# Reshaping a minibinder against an HPt domain-containing protein

A lone arginine stands out in the binding site of this target, an HPt domain-containing protein from a Bacteroidota bacterium. It is the only positive side chain on a helical surface otherwise made of glutamates, hydrophobic residues and a few hydroxyl groups.

Target sequence, possibly one domain of the protein: MVVDKKKIDALIEELGENSFFELYNIFLEEVSVVVEGMRNGLMDNNIVAFQGWAHRGKTTAGTFGITNLSKQLDYYAHCKPNKINLEKAQKLVEECEKEFILAIDEINDYIRTNIQKY

Starting binder, a helical design of 77 residues: METSKEREERRAKILQNILRPHAKKLAKKAKNAEDVKKILAANKDIMNILAGFLDEEGQKELYEVFIEGAEAIAAKA

Structure prediction before any mutation:
Amino acid sequence: MVVDKKKIDALIEELGENSFFELYNIFLEEVSVVVEGMRNGLMDNNIVAFQGWAHRGKTTAGTFGITNLSKQLDYYAHCKPNKINLEKAQKLVEECEKEFILAIDEINDYIRTNIQKY
Amino acid sequence: METSKEREERRAKILQNILRPHAKKLAKKAKNAEDVKKILAANKDIMNILAGFLDEEGQKELYEVFIEGAEAIAAKA
């Protein structure tokens, strides 16, 4: 399991259900934008752009309780550009995409069984 | 097809609408201008959560919405 459900519960409590679902829909769009942004940054050899998207991805993942991915993205977002190995960073983007997909499945299942009762 | 700029603008509007009720609720707790500063500082987490889904321009607009609400309340105090 890749999602800390306590973070989902806290988010719903703070925002309310309606605002939570509005933010969740933005999250679903954001996942694709972040992954594509990181991929394009690396493909263009634009490490600053890659790090910007990794930083945005860290916040996205952390907000929805995808804690391990958030930590990995945080490292890449803040390390010095000359410390970034291109091959390892491309592998990170692949793993990031897979982990986001798994997380979305977990969150959808959680919403179905614990929030949307009707 | 929606452009990247159009997407960011749409999101900014949605997130501003999420923020406004929370900003109003927090501002109502304030007794004076100093309270407003403390309440804003204590509640920056929701600002940071929402800002994380926006580009720099969207973040500035979101913070402006929050600050405008707080300044309006501080002016009344």
């Amino acid at each position: 399991m890749v999602v800390d459900k306590k973070k989902i519960d806290a988010l719903i409590e703070e925002l309310g259900e309606n605002s939570f679902f509005e933010l969740y829909n933005i999250f679903l769009e954001e996942v694709s934008v972040v992954v594509e942004g990181m991929r394009n940054g690396l493909m263009d050899n634009n490490i600053v752009a890659f790090q910007g998207w990794a930083h945005r991805g860290k916040t996205t993942a952390g907000t929805f309780g995808i804690t391990n991915l958030s930590k990995q993205l945080d490292y890449y977002a803040h390390c010095k550009p000359n410390k970034i190995n291109l091959e390892k960073a491309q592998k990170l983007v692949e793993e990031c995409e897979k982990e986001f997909i798994l997380a979305i499945d977990e969150i959808n299942d959680y919403i179905r069984t614990n929030i949307q009762k009707y | 097809m929606e452009t990247s700029k159009e997407r960011e603008e749409r999101r900014a509007k949605i997130l501003q609408n999420i923020l406004r009720p929370h900003a109003k609720k927090l501002a109502k707790k304030a007794k004076n201008a100093e309270d407003v500063k403390k309440i804003l500082a204590a509640n920056k987490d929701i600002m940071n959560i929402l800002a994380g889904f926006l580009d720099e321009e969207g973040q500035k607009e979101l913070y402006e919405v929050f600050i405008e609400g707080a300044e309006a309340i501080a002016a009344k105090a």

All structures here are modeled, and every effect on binding is a computed estimate that no experiment has checked. Each trial applies one or more swaps to the working design, the best binder so far, and is judged against it. Swaps always refer to binder residues.

## Trial 1: Positions 8, 10 and 50

The swaps p.Glu8Arg and p.Arg10Glu reverse two charges on the binder's first helix, where Glu8 pairs with target Arg56 and Arg10 with target Glu29. On the second helix, p.Leu50Phe enlarges a residue resting against target Leu23.

The combination is predicted to destabilize the complex severely and is dropped. No reliable binding arrangement emerges, plausibly because both salt bridges become pairings of like charges, though the phenylalanine may contribute.

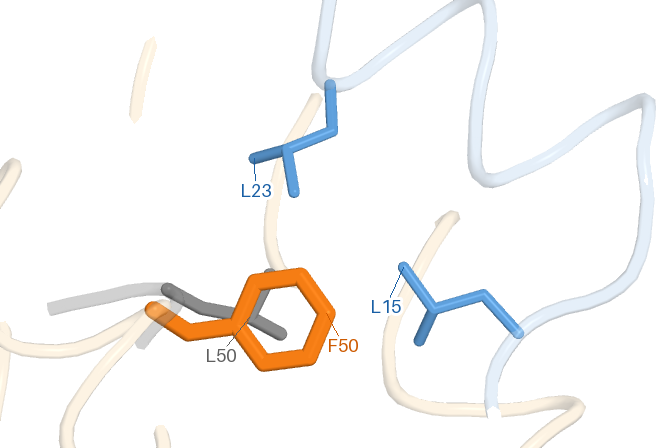
The swap p.Leu50Phe is shown with the old side chain in gray, the new one in orange, and target Leu15 and Leu23 in blue. Each close-up shows one of several predicted models, with close polar atoms joined by dashes; the text follows the consensus of the predictions, so the two can differ.

## Trial 2: Positions 11 and 53

Here p.Arg11Ala and p.Phe53Ser shorten two large side chains. Arg11, on the first helix, lies against target Ile26 and forms salt bridges with Glu29 and Glu30. Phe53, on the second, nestles among target Leu23, Ile26, Phe27, Glu30, Thr60, Thr63 and Phe64, with a backbone hydrogen bond to Arg56.

This pair is predicted to weaken binding greatly, so the starting design stays. The binder's placement becomes uncertain, probably because such small residues replace neither the charge pairing nor the hydrophobic burial.

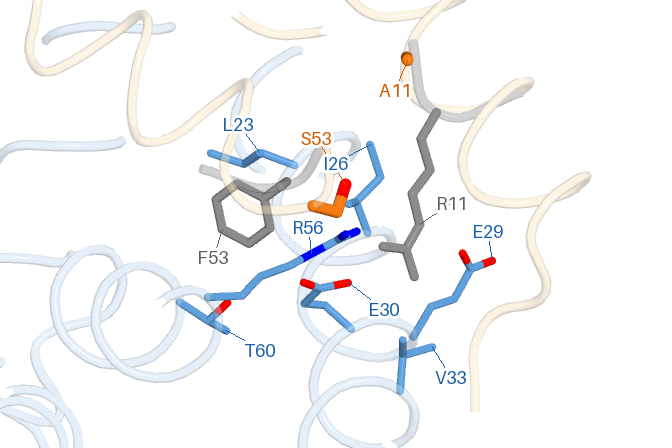
The swaps p.Phe53Ser and p.Arg11Ala are overlaid on the earlier design's pose, near target Leu23, Ile26, Glu29 and Glu30.

## Trial 3: Positions 8 and 10

With p.Glu8Lys and p.Arg10Trp, the partner of target Arg56 turns positive and the partner of target Glu29 turns aromatic.

The change is predicted to be highly damaging and is discarded. Modeling yields no dependable complex. A likely reason is that neither salt bridge can survive, while lysine may also repel the target's arginine.

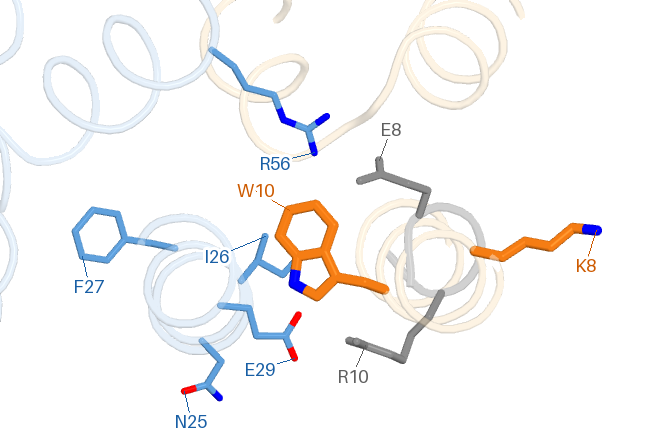
The swaps p.Arg10Trp and p.Glu8Lys are superimposed on the earlier pose, with target Ile26, Glu29 and Arg56.

## Trial 4: Positions 8, 11 and 53

The swap p.Glu8Ala removes the acid facing target Arg56, p.Arg11Val shortens the residue reaching target Glu29 and Glu30, and p.Phe53Tyr adds a hydroxyl to the ring beside target Phe27 and Phe64.

Together they are predicted to diminish binding sharply, and none is kept. The docking is unresolved. Lost salt bridges or the cost of burying a hydroxyl could each be responsible.

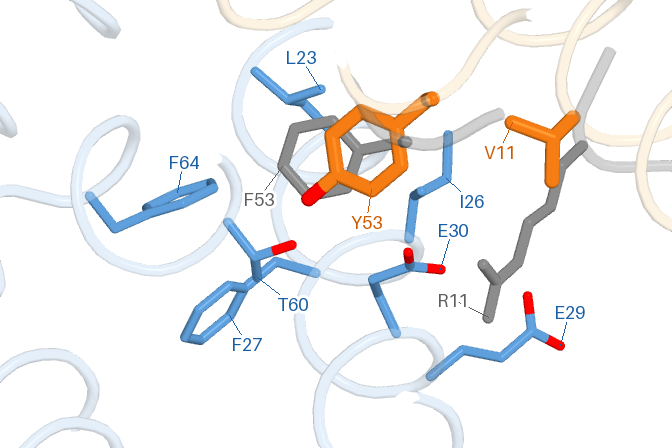
The swaps p.Phe53Tyr and p.Arg11Val appear with target Ile26, Phe27, Glu29, Glu30 and Phe64.

## Trial 5: Position 18

A single swap, p.Ile18Tyr, replaces the first-helix isoleucine that sits against target Ser19.

Tyrosine is predicted to destabilize the complex substantially, so isoleucine remains. No trustworthy contacts can be read from the model, but the result suggests that this spot suits a compact aliphatic group better than a long ring with a polar tip.

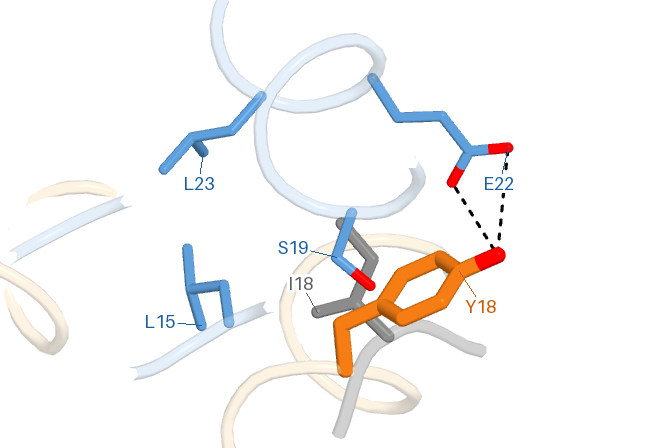
The swap p.Ile18Tyr is drawn beside target Leu15, Ser19, Glu22 and Leu23.

## Trial 6: Position 46

On the second helix, p.Ile46Thr changes a residue in contact with target Leu15.

This swap alone is predicted to weaken binding markedly and is set aside. The binder finds no convincing position. Threonine branches like isoleucine but is smaller and more polar, so it probably covers the target's leucine poorly.

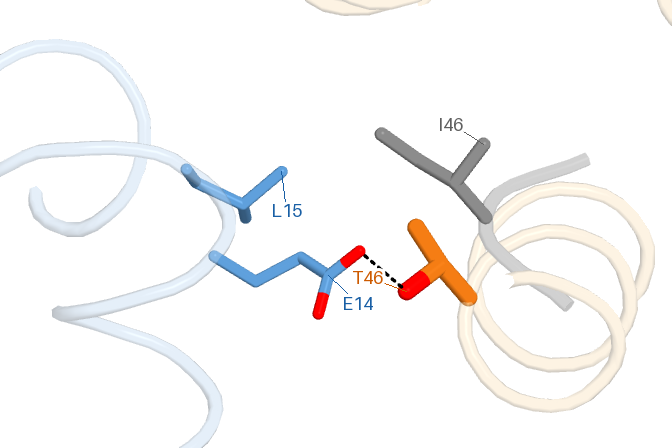
The swap p.Ile46Thr is shown near target Glu14 and Leu15.

## Trial 7: Positions 11 and 55

The swap p.Arg11Trp replaces the arginine that meets target Ile26, Glu29 and Glu30 and sits near the like charge of Arg56. Alongside it, p.Asp55Asn neutralizes a loop residue that only grazes target Arg56.

The pair is predicted to strengthen binding, and both enter the working design. Trp11 lies across target Ile26, Glu29 and Glu30 and hydrogen-bonds to Glu29, while Asn55 remains peripheral. Broad ring packing and relief of repulsion from target Arg56 may outweigh the lost salt bridges, although neither swap is tested alone.

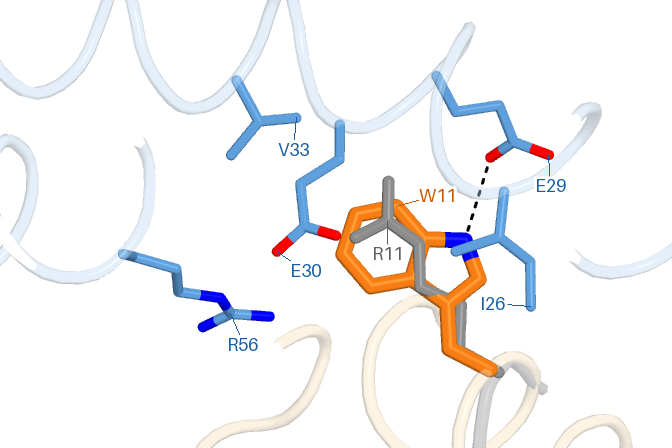
The swap p.Arg11Trp appears among target Ile26, Glu29, Glu30, Val33 and Arg56.

## Trial 8: Positions 22, 42 and 50

This trial combines p.His22Asn, p.Ala42Ser and p.Leu50Phe. His22 on the first helix brushes target Glu14. On the second, Ala42 has no consistent partner and Leu50 meets target Leu23.

The set is predicted to be very damaging and is not retained. Its bound geometry is uncertain. Phe50 also features in trial 1, which hints at crowding near target Leu23 without proving it.

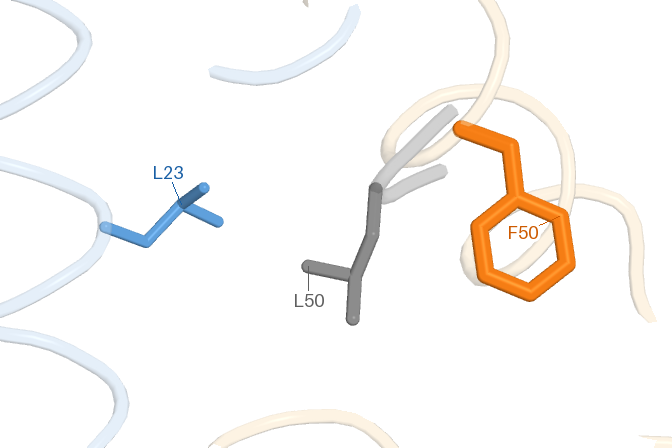
The swap p.Leu50Phe is shown with target Leu23.

## Trial 9: Positions 18, 42 and 70

The swap p.Ile18Lys puts a charge at the contact with target Ser19. It comes with p.Ala42Ser and p.Ala70Leu, at second- and third-helix positions that lack lasting target contacts.

These swaps are predicted to diminish binding greatly, leaving the working design unchanged. No clear binding mode appears. Losing the isoleucine's packing is a reasonable suspect, since only that swap alters an established contact.

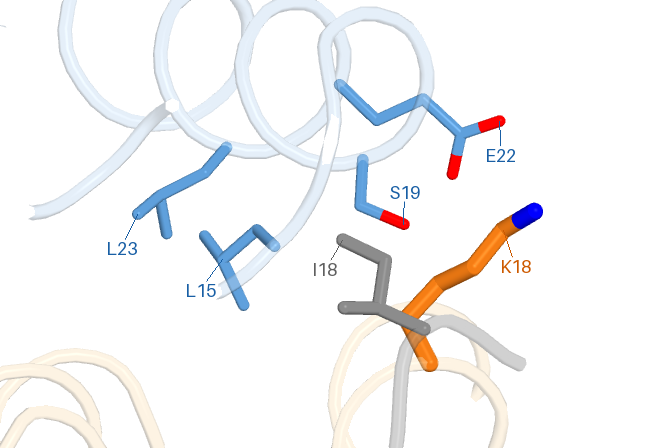
The swap p.Ile18Lys is pictured with target Leu15, Ser19, Glu22 and Leu23.

## Trial 10: Positions 8, 11 and 46

Here p.Glu8Lys reverses the charge paired with target Arg56, p.Trp11Val removes the ring covering target Ile26, Glu29 and Glu30, and p.Ile46Val trims the side chain touching target Leu15.

The trio is predicted to destabilize the complex severely and is rejected. Lys8 and Val46 make no steady contact, Val11 reaches only target Ile26, and binder Leu50 leaves target Leu23. Binder Arg7 trades target Val33 for salt bridges with Glu29 and Glu30, while approaching the positive Arg56. Those new bridges apparently cannot repay the wider losses.

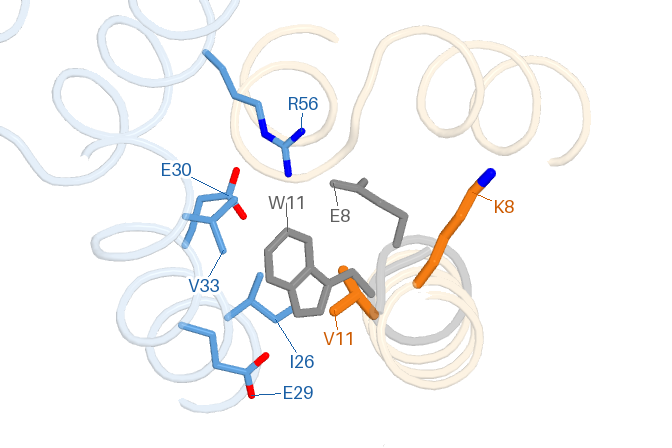
The swaps p.Trp11Val and p.Glu8Lys are drawn with target Ile26, Glu29, Glu30 and Arg56.

## Trial 11: Positions 11, 18 and 55

The swap p.Trp11Tyr changes the ring over target Ile26, Glu29 and Glu30, p.Ile18Phe enlarges the neighbor of target Ser19, and p.Asn55Glu puts an acid in the loop skimming target Arg56.

Collectively they are predicted to weaken binding considerably, and all are dropped. Glu55 gains a salt bridge to target Arg56, and Phe18 adds contact with target Leu15. However, Tyr11 lacks the packing against target Glu30 and the hydrogen bond to Glu29, while binder Leu50 loses target Leu23 and binder Phe53 loses target Thr60. The local gains may come at the price of a poorer central fit.

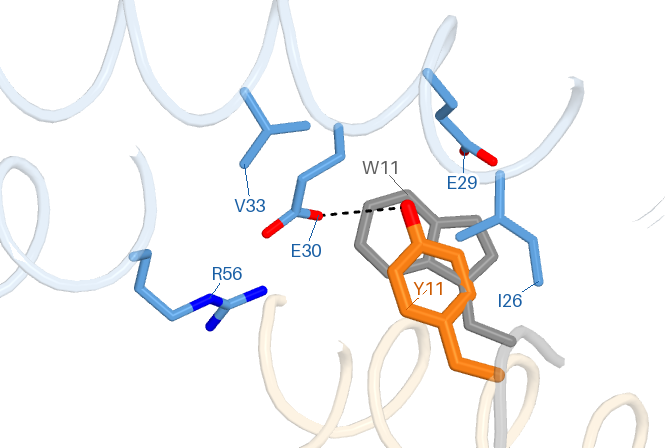
The swap p.Trp11Tyr is shown near target Ile26, Glu29 and Glu30.

## Trial 12: Positions 10, 18 and 49

With p.Arg10Lys, the partner of target Glu29 keeps its charge. The accompanying p.Ile18Asn and p.Ile49Thr replace one isoleucine against target Ser19 and another, on the second helix, lightly touching target Leu11 and Thr63.

The combination is predicted to be strongly damaging and goes no further. The binder cannot be placed reliably, perhaps because its binding face loses too much hydrophobic surface.

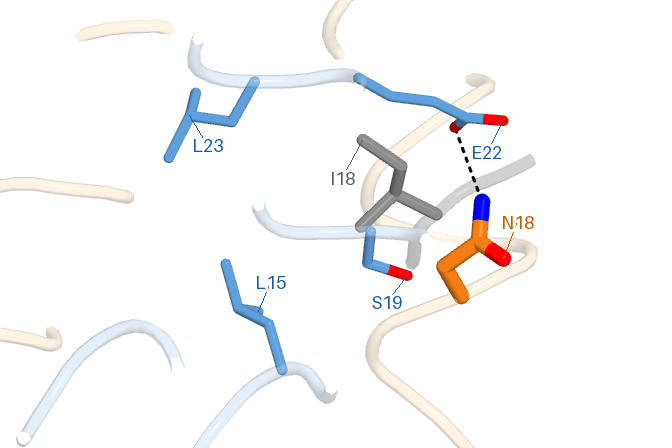
The swap p.Ile18Asn appears beside target Leu15, Ser19, Glu22 and Leu23.

## Trial 13: Positions 15 and 53

The swaps p.Leu15Gln and p.Phe53Tyr add polar groups to residues that both contact target Ile26, Leu15 from the first helix and Phe53 from its largely hydrophobic pocket.

This pair is predicted to diminish binding steeply and is not adopted. No well-defined complex results. Burying polar groups without hydrogen-bond partners is costly, which could explain a penalty at either position.

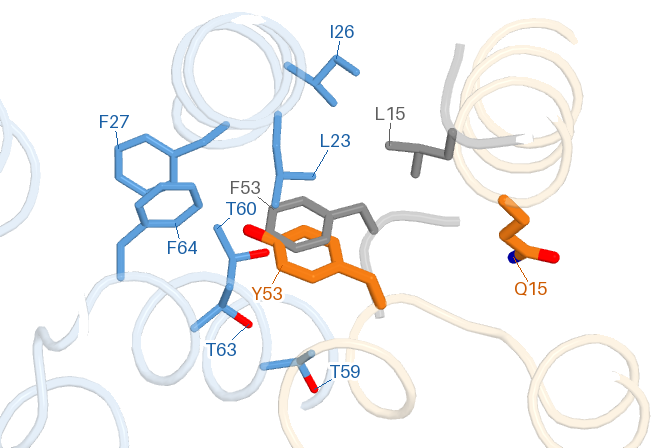
The swaps p.Phe53Tyr and p.Leu15Gln are shown among target Leu23, Ile26, Phe27, Thr60 and Phe64.

## Trial 14: Position 18

Now p.Ile18Lys is made alone, again replacing the side chain against target Ser19.

Lysine is predicted to destabilize the complex greatly, so Ile18 stays. The binding geometry is again unresolved. Although target Glu22 is nearby, any attraction seems insufficient to replace the isoleucine's compact nonpolar fit.

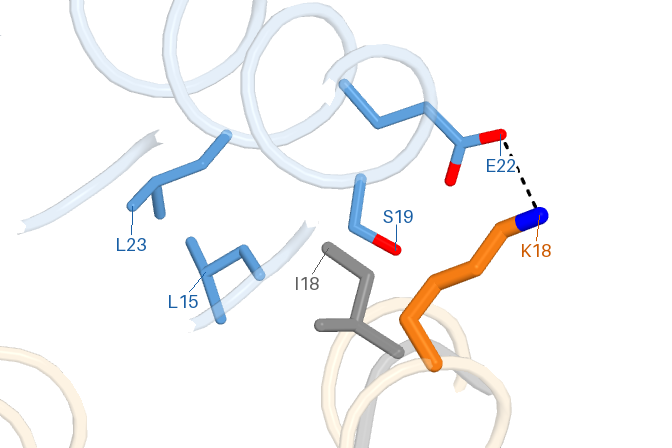
The swap p.Ile18Lys is drawn near target Leu15, Ser19, Glu22 and Leu23.

## Trial 15: Position 61

The swap p.Glu61Lys reverses a charge on the third helix, at a position with no persistent target contact.

It is predicted to be advantageous and joins the working design. Lys61 likewise has no regular partner on the target. Elsewhere, binder Ile18 gains contact with target Glu22, and binder Asp45 approaches the like-charged target Glu14. These contacts do not clearly explain the gain, but longer-range attraction to an acidic target might.

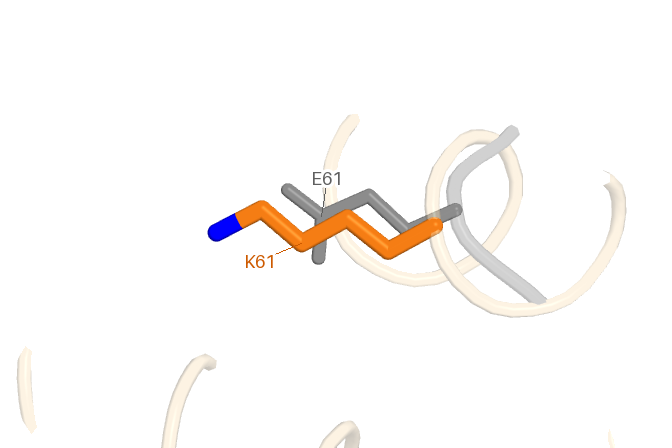
The swap p.Glu61Lys is shown with no target residue close enough to draw.

## Trial 16: Positions 11 and 55

Here p.Trp11Gln replaces the ring that now spans target Ile26, Glu29, Glu30 and Val33 and hydrogen-bonds to Glu29. In the loop, p.Asn55Asp restores the original residue at the fringe of target Arg56.

The two are predicted to weaken binding sharply, and neither is carried forward. Modeling gives no credible placement. Glutamine offers neither tryptophan's broad surface nor arginine's charge, a plausible cause that this pairing cannot isolate.

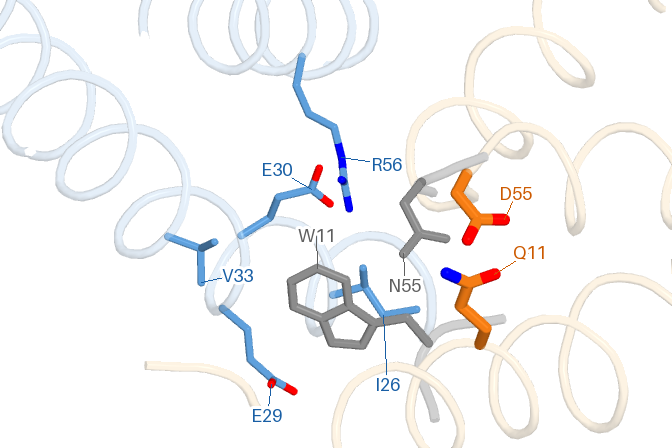
The swaps p.Trp11Gln and p.Asn55Asp are overlaid on the earlier pose, with target Ile26, Glu29, Glu30, Val33 and Arg56.

## Trial 17: Positions 21, 42 and 47

This trial joins p.Pro21Lys on the first helix with p.Ala42Ser and p.Met47Tyr on the second. Pro21 and Met47 have no stable target contact, and Ala42 just reaches target Glu14.

The set is predicted to boost binding, and all three pass into the working design. Lys21 forms a salt bridge with target Glu22, binder Ser42 and His22 hydrogen-bond to target Glu14, and Tyr47 stays out of contact. Target Glu22 now rests against binder Ile14 instead of Ile18, and binder Asp45 no longer sits close to target Glu14. The added polar bonds probably help, as may removing a proline from a helix, but the credit belongs to the group.

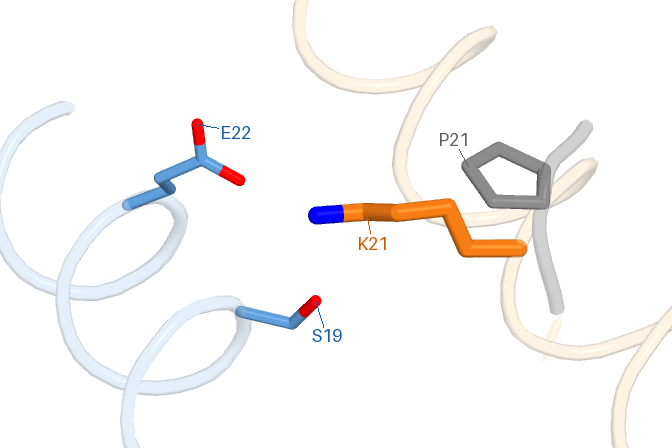
The swap p.Pro21Lys appears with target Ser19 and Glu22.

## Trial 18: Positions 7, 10 and 53

The swap p.Arg7Asn shortens a first-helix residue lying against target Val33, p.Arg10Val removes the charge paired with target Glu29, and p.Phe53Thr takes the ring from beside target Phe27 and Phe64.

Together these are predicted to be severely damaging and are discarded. No dependable bound structure emerges, likely reflecting an underfilled pocket combined with lost contacts along the first helix.

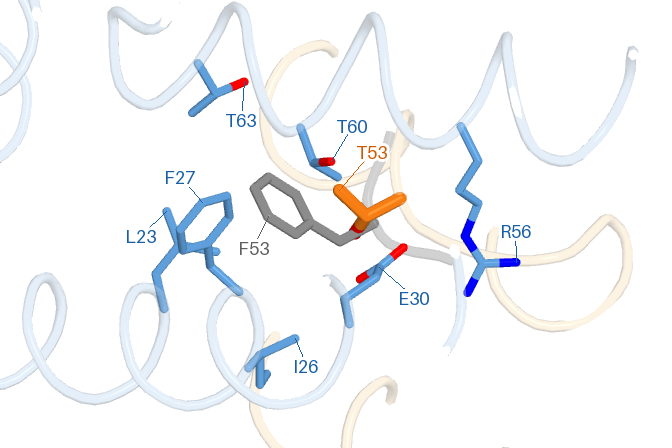
The swap p.Phe53Thr is superimposed on the earlier pose, among target Leu23, Ile26, Phe27, Thr60 and Thr63.

## Trial 19: Position 8

On its own, p.Glu8Ala removes the carboxylate that pairs with target Arg56.

Alanine is predicted to weaken binding, so glutamate is retained. Ala8 makes no lasting target contact, and binder Arg7 loses its hold on target Val33. The salt bridge therefore seems useful, perhaps also by steadying this end of the helix.

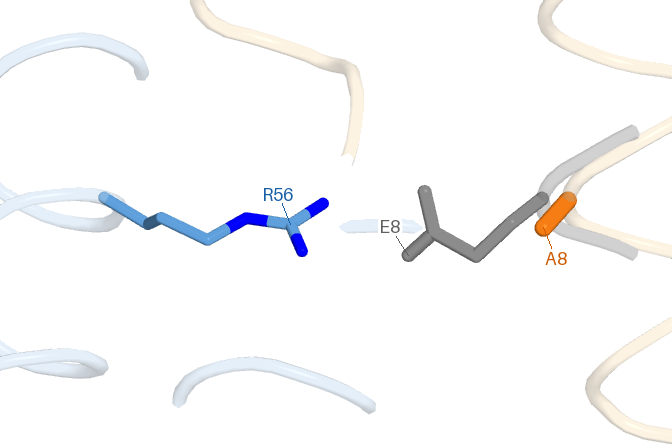
The swap p.Glu8Ala is shown with target Arg56.

## The resulting design

The best design overall comes from trial 17 and carries p.Arg11Trp, p.Pro21Lys, p.Ala42Ser, p.Met47Tyr, p.Asp55Asn and p.Glu61Lys. Relative to the start, this set is predicted to stabilize the complex greatly, and its interface is modeled with confidence.

Final sequence: METSKEREERWAKILQNILRKHAKKLAKKAKNAEDVKKILASNKDIYNILAGFLNEEGQKKLYEVFIEGAEAIAAKA

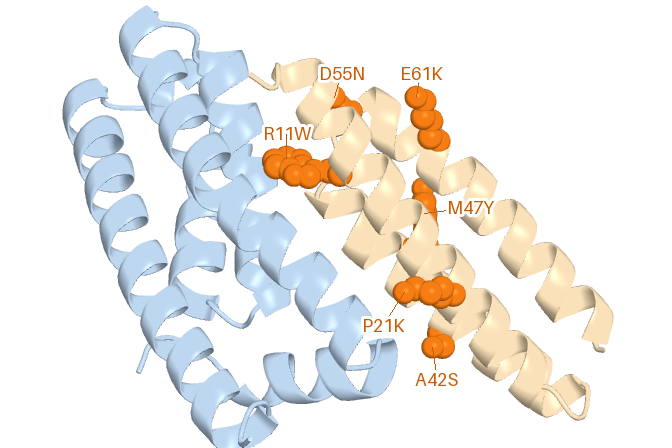
The whole final complex shows the target in pale blue and the binder in pale orange, with side chains that differ from the start as orange spheres.

## What this target wants from a binder

The predictions favor a hydrophobic center, with binder Phe53 in the pocket around target Phe27 and Phe64, and binder Trp11 across target Ile26, Glu29 and Glu30. Aliphatic residues at binder positions 14, 15, 18, 46 and 50 cover the strip running from target Leu15 to Ile26.

Around that center, they favor matched polar partners: an acid at binder position 8 for target Arg56, positive residues at 10 and 21 for target Glu29 and Glu22, and hydrogen-bond donors at 22 and 42 for target Glu14. Away from the interface, lysine is preferred to glutamate at binder position 61.

The clearest predicted liabilities, each tested alone, are tyrosine or lysine at binder position 18, threonine at 46 and alanine at 8. Combined swaps also argue, less directly, against replacing Phe53, shrinking Trp11, enlarging Leu50 or reversing the charges at 8 and 10.